# Reading an antibody interface with 4-oxalocrotonate tautomerase

The antibody Fv examined here covers a mostly helical surface of bacterial 4-oxalocrotonate tautomerase, where nonpolar side chains lie among acidic and basic ones.

Target sequence: MPVLNFHLVEGQHEAARIETLLLKASALFAEVLACPIDRVRVFATEHAPQRACIGGKMASQGAPVAPYFSFIVLEGRSQEDRQRLLSGFTDLVVDILGAPRANVRGGIVPVAPSDWSIGGTLASELRQAEIEARRLAATTKTLEK

Starting Fv: VH: QVQLQESGPGLVKPSETLSLTCTVSGFSITTSFLHWVRQAPGKGLEWLGVIFFKDNTHYNTPFTSRLTISVDTSKNQFSLKLSSVTAADTAVYYCARDHRTYLLHWGQGTLVTVSS VL: EIVLTQSPDFQSVTPKEKVTITCRASQSILKNLHWYQQKPDQSPKLLIKHASKLESGIPSRFSGSGSGTDFTLTINSLEAEDAATYYCQQGYDYLFTFGQGTKLEIK

A model of the two together, with the target as the first chain:
């Protein structure tokens, strides 16, 4: 469910540093969302320097290092969780890649469970079956007394 | 409240395997980078290795042939096994949890003596 | 392997004095240098993270500086309780290393 992509420029970062970033970000994502880590996807997209423009300057012409990240979570996450993810991913980019903090940008793309596919099945449908099973188990005892 | 606690035999015979367990609480073991560090009597800290999620392990180079770090998520434990020990492996052994790039939470340490 | 070399190995100091301990890395580690205090028979305790950020609950007389290869831990106005061994640690990659330690004693 959680998906994160770091947009980087080829040649600016060592492969070992990118690997460290992806693993640490995967751990952070799973921790904040309290979800199994095998649900997490984290990618790095490296753009050719001739295909990245930063602050009006091409990376091939010495534009500043300015990593960008974007991640998807299902709607319903608290503002606190969203803030922890945004600041945490920013910290990882700064600490691991050495990018100037002021140059790092990131954003959340919230997605409705009815717009998210897991193996071709909507996340809302998978959760609906679980919710219904709990409703049937609970209705005989909890709320009517 | 994050806690880590080392346990295991305090005495190990030379050539045998040193085996320690770290029991953790207050955090998810499957989303944490978990480390072993040791300190020989009167000496400095020596990093041994790290595990992340089941089998993503990295070991300090001198130990790659003798050291195994593993995790048991059902018990909230991770373990160290060091084979073919000698007196040089006598040390206090610490388990620790990193945060980003530093070790924030440490166990209290357990002394392991290698002696015949 | 990234080697961290601390200086001095040992220092005998008077209370209220300023103490400076250095750590030099064999290659640039950006700001991935952290400082620990270890008192006898205790686990190490984090003092400074990311070269200069004071950990919560640590007295403000401790400070850190540096970037790249050269780093400094400073204790402004030493207290008797600061007698301990101090370690730097790098976290630039998964192969963590520690400096050899600096032992401070009170005169």
């Amino acid at each position: 469910m959680p998906v994160l992509n770091f947009h980087l420029v080829e040649g600016q970062h060592e492969a070992a540093r990118i690997e460290t970033l992806l693993l640490k970000a995967s751990a952070l994502f799973a921790e904040v969302l309290a979800c199994p880590i095998d649900r997490v996807r984290v990618f790095a997209t490296e753009h050719a320097p001739q295909r990245a423009c930063i602050g009006g300057k091409m990376a091939s012409q010495g534009a500043p290092v300015a990593p960008y990240f974007s991640f998807i979570v299902l709607e319903g996450r608290s503002q606190e969780d969203r803030q922890r993810l945004l600041s945490g991913f920013t910290d990882l980019v700064v600490d691991i890649l050495g990018a100037p903090r002021a140059n790092v940008r990131g954003g959340i793309v919230p997605v409705a469970p009815s717009d998210w596919s897991i193996g071709g099945t909507l996340a809302s449908e998978l959760r609906q079956a679980e919710i219904e099973a709990r409703r049937l188990a609970a209705t005989t005892k909890t709320l009517e007394k | 409240q994050v806690q880590l606690q080392e346990s295991g035999p305090g005495l190990v015979k030379p050539s045998e395997t040193l085996s320690l367990t770290c029991t953790v609480s207050g955090f998810s073991i499957t989303t944490s980078f978990l480390h072993w560090v040791r300190q020989a009597p009167g000496k400095g800290l020596e990093w041994l290795g790290v595990i992340f999620f089941k089998d993503n392990t990295h070991y300090n180079t001198p130990f790659t042939s003798r050291l195994t770090i593993s995790v048991d998520t059902s018990k909230n434990q991770f373990s160290l096994k060091l084979s073919s020990v000698t007196a040089a492996d006598t040390a206090v052994y610490y388990c620790a949890r990193d945060h980003r790039t530093y070790l924030l939470h440490w166990g209290q340490g357990t002394l392991v003596t290698v002696s015949s | 392997e990234i080697v961290l070399t601390q200086s001095p190995d040992f220092q005998s100091v008077t209370p209220k004095e300023k103490v400076t301990i250095t750590c030099r890395a064999s290659q640039s580690i950006l700001k991935n240098l952290h400082w620990y205090q270890q008192k006898p028979d205790q686990s190490p305790k984090l003092l400074i993270k990311h070269a200069s950020k004071l950990e919560s609950g640590i007295p403000s007389r401790f400070s850190g500086s540096g970037s790249g290869t050269d780093f400094t831990l400073t204790i402004n106005s030493l207290e008797a309780e600061d007698a301990a061994t101090y370690y730097c640690q790098q976290g630039y990659d998964y192969l963590f290393t520690f400096g050899q330690g600096t032992k401070l004693e009170i005169k």

HC and LC mark the antibody's heavy and light chains, and numbering is sequential along each chain. All structures and effects on binding are computational predictions, not measurements.

Initially, the HC loops cover target L23, K24, A27, A30, E31 and I37 and reach D91, while the LC meets target R17 and D95. Each variant is compared with the template, the best design so far.

## 1. HC F33->Y + LC Y94->H

Predicted affinity is far lower. In the template, HC F33 in CDR-H1 rests against target L23, K24 and A27, while LC Y94 in CDR-L3 grazes target E19 and T20. An added hydroxyl may suit the largely nonpolar HC F33 site poorly, but the variant cannot be placed reliably enough to check.

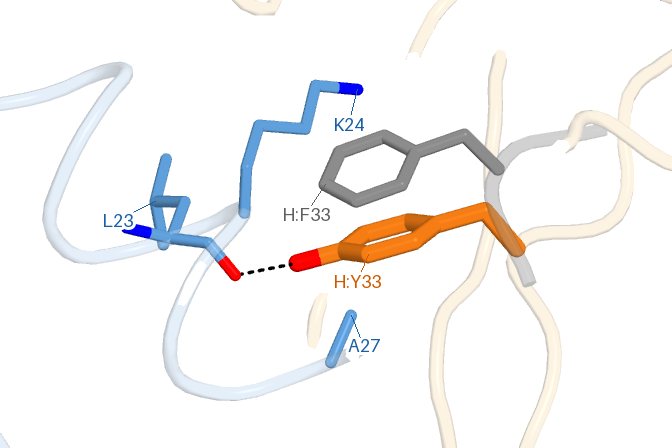
HC F33->Y beside target L23, K24 and A27, with the old side chain gray, the new one orange and target residues blue. The close-ups each come from a single predicted structure, whose polar contacts are dashed; the text counts only contacts that most of the models share.

## 2. HC N56->V + LC Y92->E

This pair is expected to hurt binding. HC N56 in CDR-H2 only brushes target L23, whereas LC Y92 in CDR-L3 lies against target R17 and makes a backbone hydrogen bond to it. Glutamate could in principle pair with arginine, but it gives up the aromatic surface. The new contacts are uncertain.

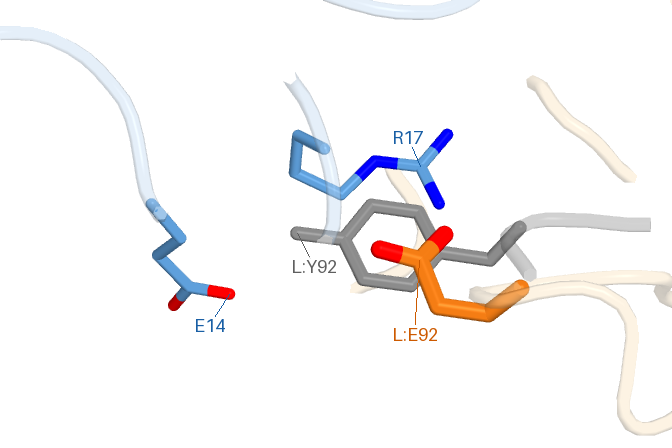
LC Y92->E near target E14 and R17, with the variant overlaid on the template's pose.

## 3. HC R97->G + LC Y92->I

Predicted affinity decreases sharply. Glycine cannot keep the salt bridge from HC R97 in CDR-H3 to target E31, and LC I92 lacks the ring that lay against target R17. Either loss could matter, and no dependable pose emerges to separate them.

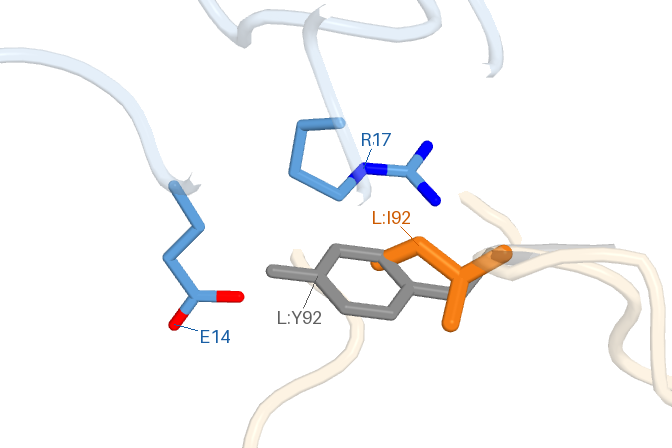
LC Y92->I near target E14 and R17, with the variant overlaid on the template's pose.

## 4. HC F33->G + LC N32->P

The predicted effect is strongly negative. Glycine removes the ring covering target L23, K24 and A27. In CDR-L1, proline removes the amide through which LC N32 hydrogen-bonds to the backbone of target D95. Both replacements may also distort their loops, though the variant's placement is unresolved.

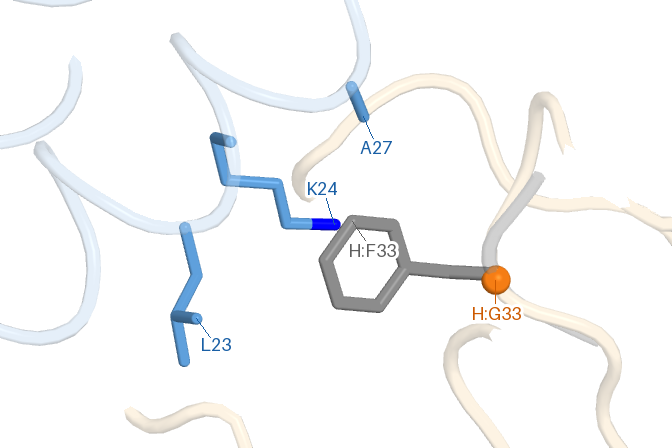
HC F33->G near target L23, K24 and A27, with the variant overlaid on the template's pose.

## 5. HC F53->L + LC E55->D

These replacements are predicted to boost binding. In CDR-H2, leucine contacts target I37 as phenylalanine did, so a ring seems unnecessary there. LC position 55 in CDR-L2 has no stable target contact with either acid, but nearby LC K53 no longer sits close to target R101. Reduced repulsion between those positive charges may contribute. This variant becomes the template.

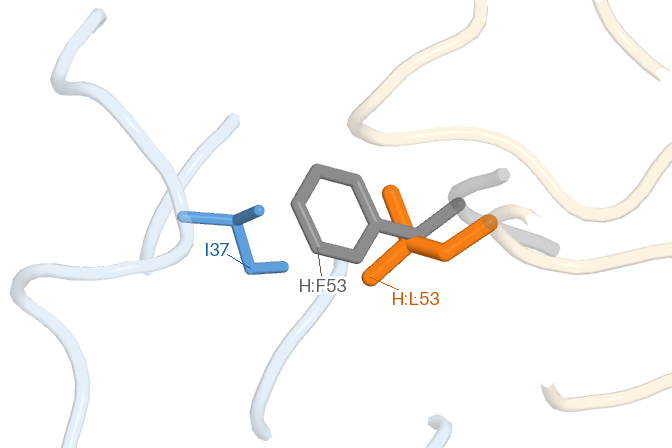
HC F53->L beside target I37.

## 6. LC Y94->I + LC F96->W

Predicted affinity is higher. In the current template, LC Y94 lies against target T20 and L23; isoleucine only skims T20. Neither ring at LC position 96 steadily touches the target, and HC F33 loses contact with target A27. These contacts do not explain the gain, which might come from packing within the antibody. Both CDR-L3 replacements carry forward.

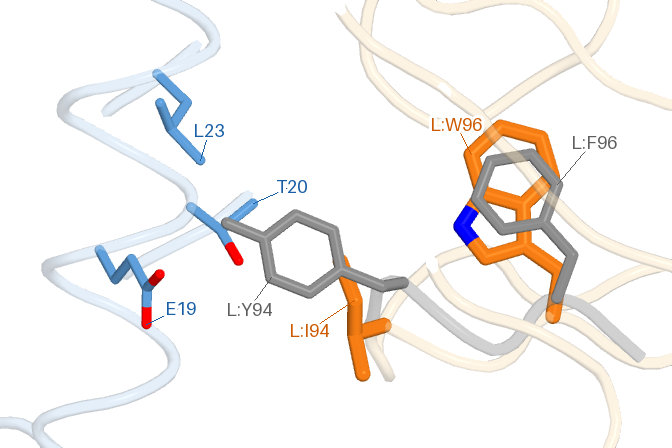
LC Y94->I + LC F96->W with target E19, T20 and L23.

## 7. HC H99->G + LC D93->T

This variant is predicted to diminish binding greatly. HC position 99 in CDR-H3 makes no lasting target contact before or after, and LC position 93 in CDR-L3 stays at the edge of target R17. Elsewhere, LC H50 even gains a hydrogen bond to target D95, and HC R100 gains contact with target L92. The contacts leave the drop unexplained; glycine may loosen CDR-H3, or the lost negative charge near target R17 may matter.

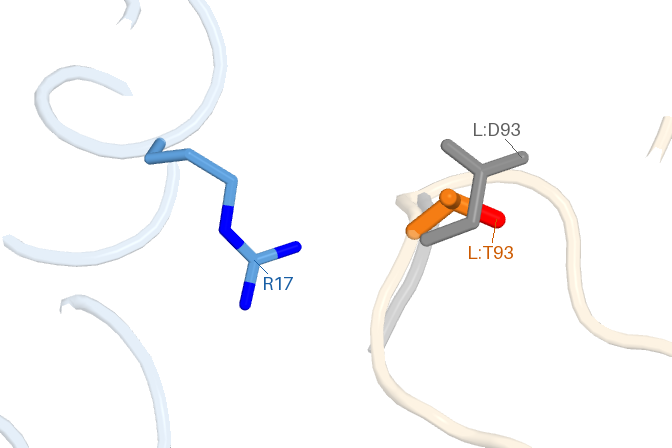
LC D93->T beside target R17.

## 8. HC T31->I + LC N32->R

Predicted affinity decreases. HC T31 in CDR-H1 touches target A30 and E31, but isoleucine keeps only E31. LC R32 preserves the hydrogen bond to the backbone of target D95 and adds one to that of V94. Extra contacts need not be a net gain: the lost A30 contact or the cost of confining a long, charged side chain could outweigh them.

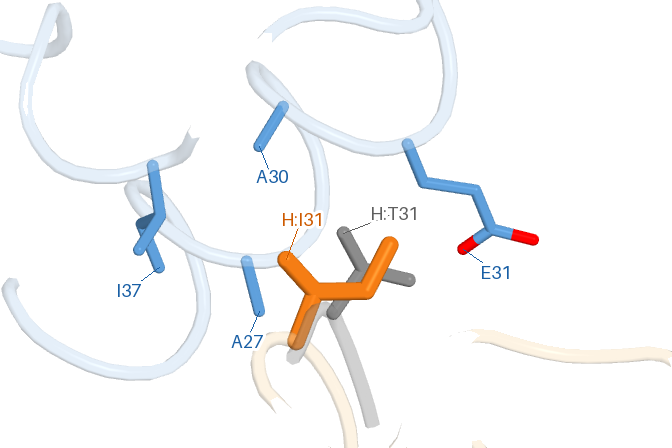
HC T31->I with target A27, A30, E31 and I37.

## 9. HC F33->W + HC T101->F

The pair is expected to hurt binding severely. Tryptophan retains the contacts with target L23 and K24. In CDR-H3, HC T101 scarcely reaches target D95, while phenylalanine spreads across K24, L92, D95 and I96. Meanwhile, HC R100 loses its backbone hydrogen bond to target K24, its packing against D91 and its salt bridge with D95. The added bulk may displace that arginine.

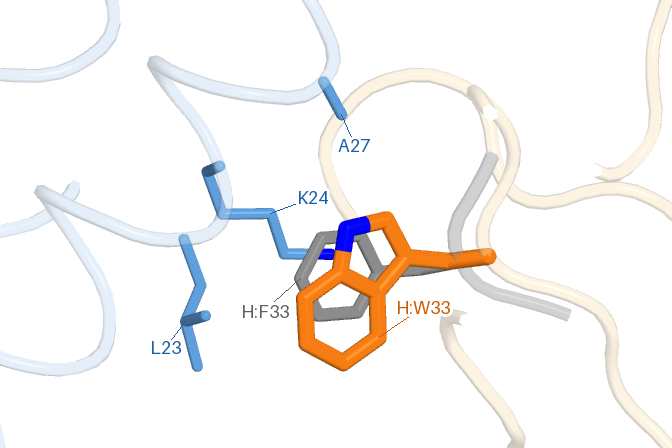
HC F33->W beside target L23, K24 and A27.

## 10. HC S28->N + LC L95->P

The predicted effect is positive. Neither position, in CDR-H1 and CDR-L3 respectively, holds a target contact before or after. However, LC D93 gains a salt bridge with target R17, HC T31 reaches target A27, and HC T101 settles against target D95. Proline restricts the backbone and may help orient CDR-L3, though its contribution is not isolated. Both replacements join the template.

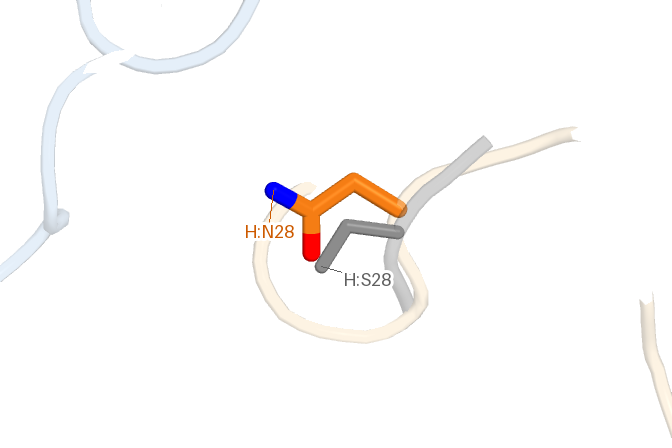
HC S28->N, with no target residue near enough to draw.

## 11. HC R100->F + LC Y92->K

Predicted affinity is much lower. HC R100 forms salt bridges with target D91 and D95. Phenylalanine keeps the backbone hydrogen bond to target K24 and touches G88, D91 and L92, but cannot pair with the acids. LC K92 loses the hydrogen bond to target R17 and puts a positive charge beside it. Both changes plausibly worsen the charge match.

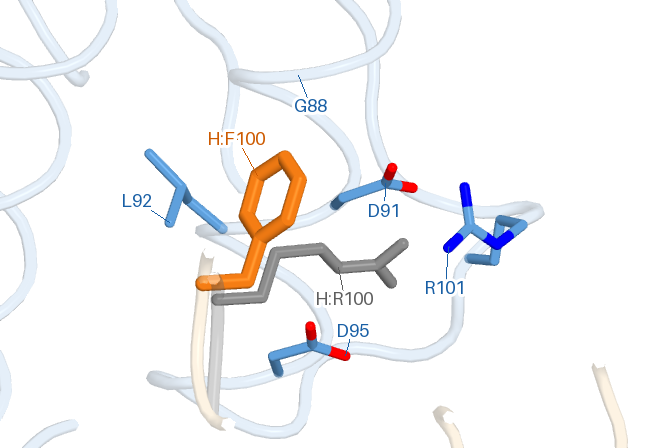
HC R100->F with target G88, D91, L92, D95 and R101.

## 12. HC F33->S + HC F52->R

These replacements are predicted to diminish binding substantially. In the template, HC F33 covers target L23 and K24, and HC F52 in CDR-H2 covers L23, A27 and I37. The variant adopts another pose, where HC S33 hydrogen-bonds to target R17 and HC R52 pairs with target E14 while lying against the like-charged R17. Polar side chains seem unable to hold the original nonpolar patch.

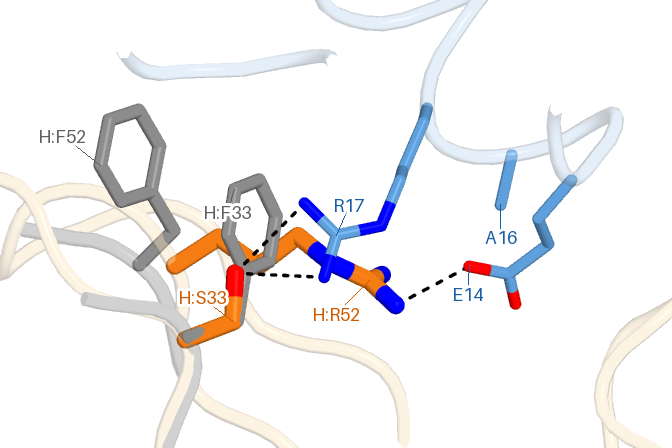
HC F52->R + HC F33->S near target E14, A16 and R17, with the template overlaid on the new pose.

## 13. HC F33->N + LC L30->F

Predicted affinity decreases steeply. The antibody again sits differently: HC N33 leaves target L23 and K24 for R17 and the backbone of D95. LC position 30 in CDR-L1 moves from target G98 to E10 and G11. This fits an anchoring role for HC F33, although the LC replacement may share responsibility.

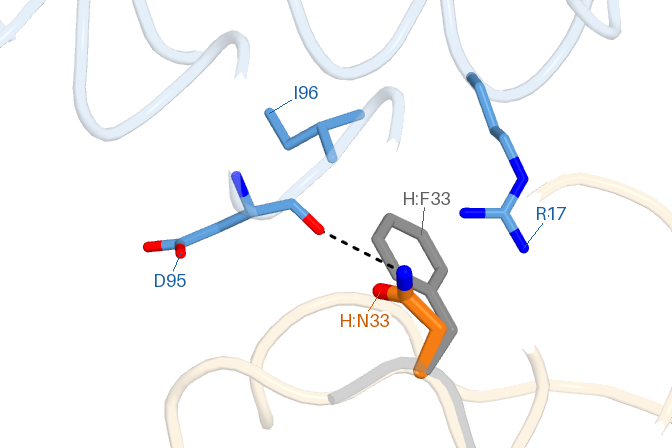
HC F33->N near target R17, D95 and I96, with the template overlaid on the new pose.

## 14. HC F52->L + LC H50->F

The predicted effect is large and negative. Leucine keeps target L23 but loses A27 and I37, suggesting that it is too small to span the patch. In CDR-L2, LC H50 lightly touches target D95; phenylalanine presses against that acid without offering a hydrogen bond partner, which may add a penalty.

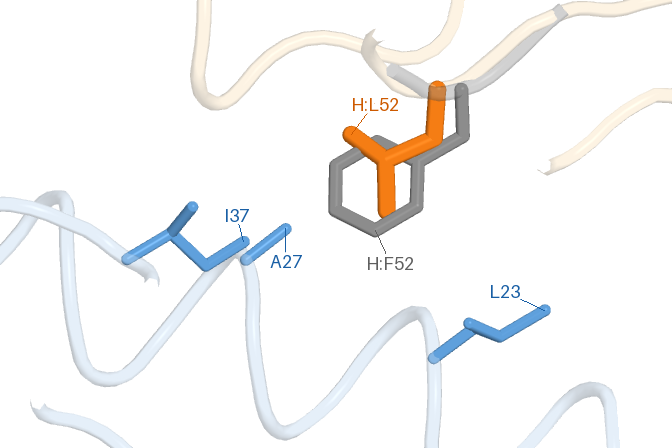
HC F52->L with target L23, A27 and I37.

## The final design and what the target wants

Variant 10 is the best overall, with far higher predicted affinity than the start and a confidently modelled interface. It carries HC S28->N + HC F53->L + LC E55->D + LC Y94->I + LC L95->P + LC F96->W.

Final Fv: VH: QVQLQESGPGLVKPSETLSLTCTVSGFNITTSFLHWVRQAPGKGLEWLGVIFLKDNTHYNTPFTSRLTISVDTSKNQFSLKLSSVTAADTAVYYCARDHRTYLLHWGQGTLVTVSS VL: EIVLTQSPDFQSVTPKEKVTITCRASQSILKNLHWYQQKPDQSPKLLIKHASKLDSGIPSRFSGSGSGTDFTLTINSLEAEDAATYYCQQGYDIPWTFGQGTKLEIK

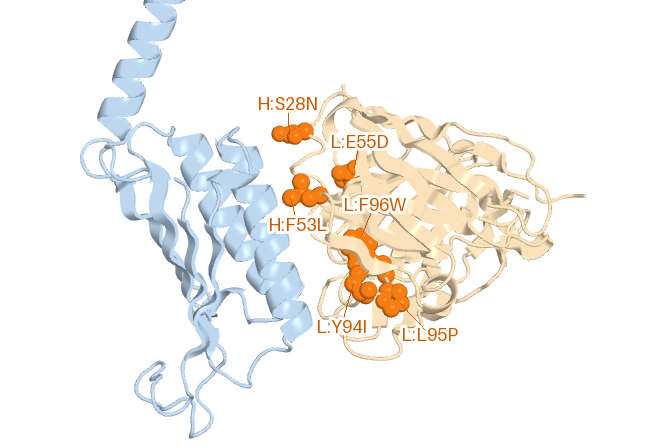
The final complex, with the target pale blue, the antibody pale orange and side chains that differ from the start as orange spheres.

Because replacements come in pairs, preferences at single positions remain inferences. The predictions favor phenylalanines at HC 33 and 52 over target L23, K24, A27 and I37, with leucine sufficient at HC 53 and a compact threonine at HC 31.

Around this core they favor complementary charges: HC R97 with target E31, HC D98 with target K24, HC R100 with target D91 and D95, and LC D93 with target R17. They also favor keeping aromatic LC Y92 against target R17 and the LC N32 amide at the backbone of target D95, with LC I94, P95 and W96 possibly shaping CDR-L3.

The predictions argue against shrinking the central rings or making them polar, adding bulk around HC R100, putting glycine at HC 97 or 99, and placing positive charge beside target R17.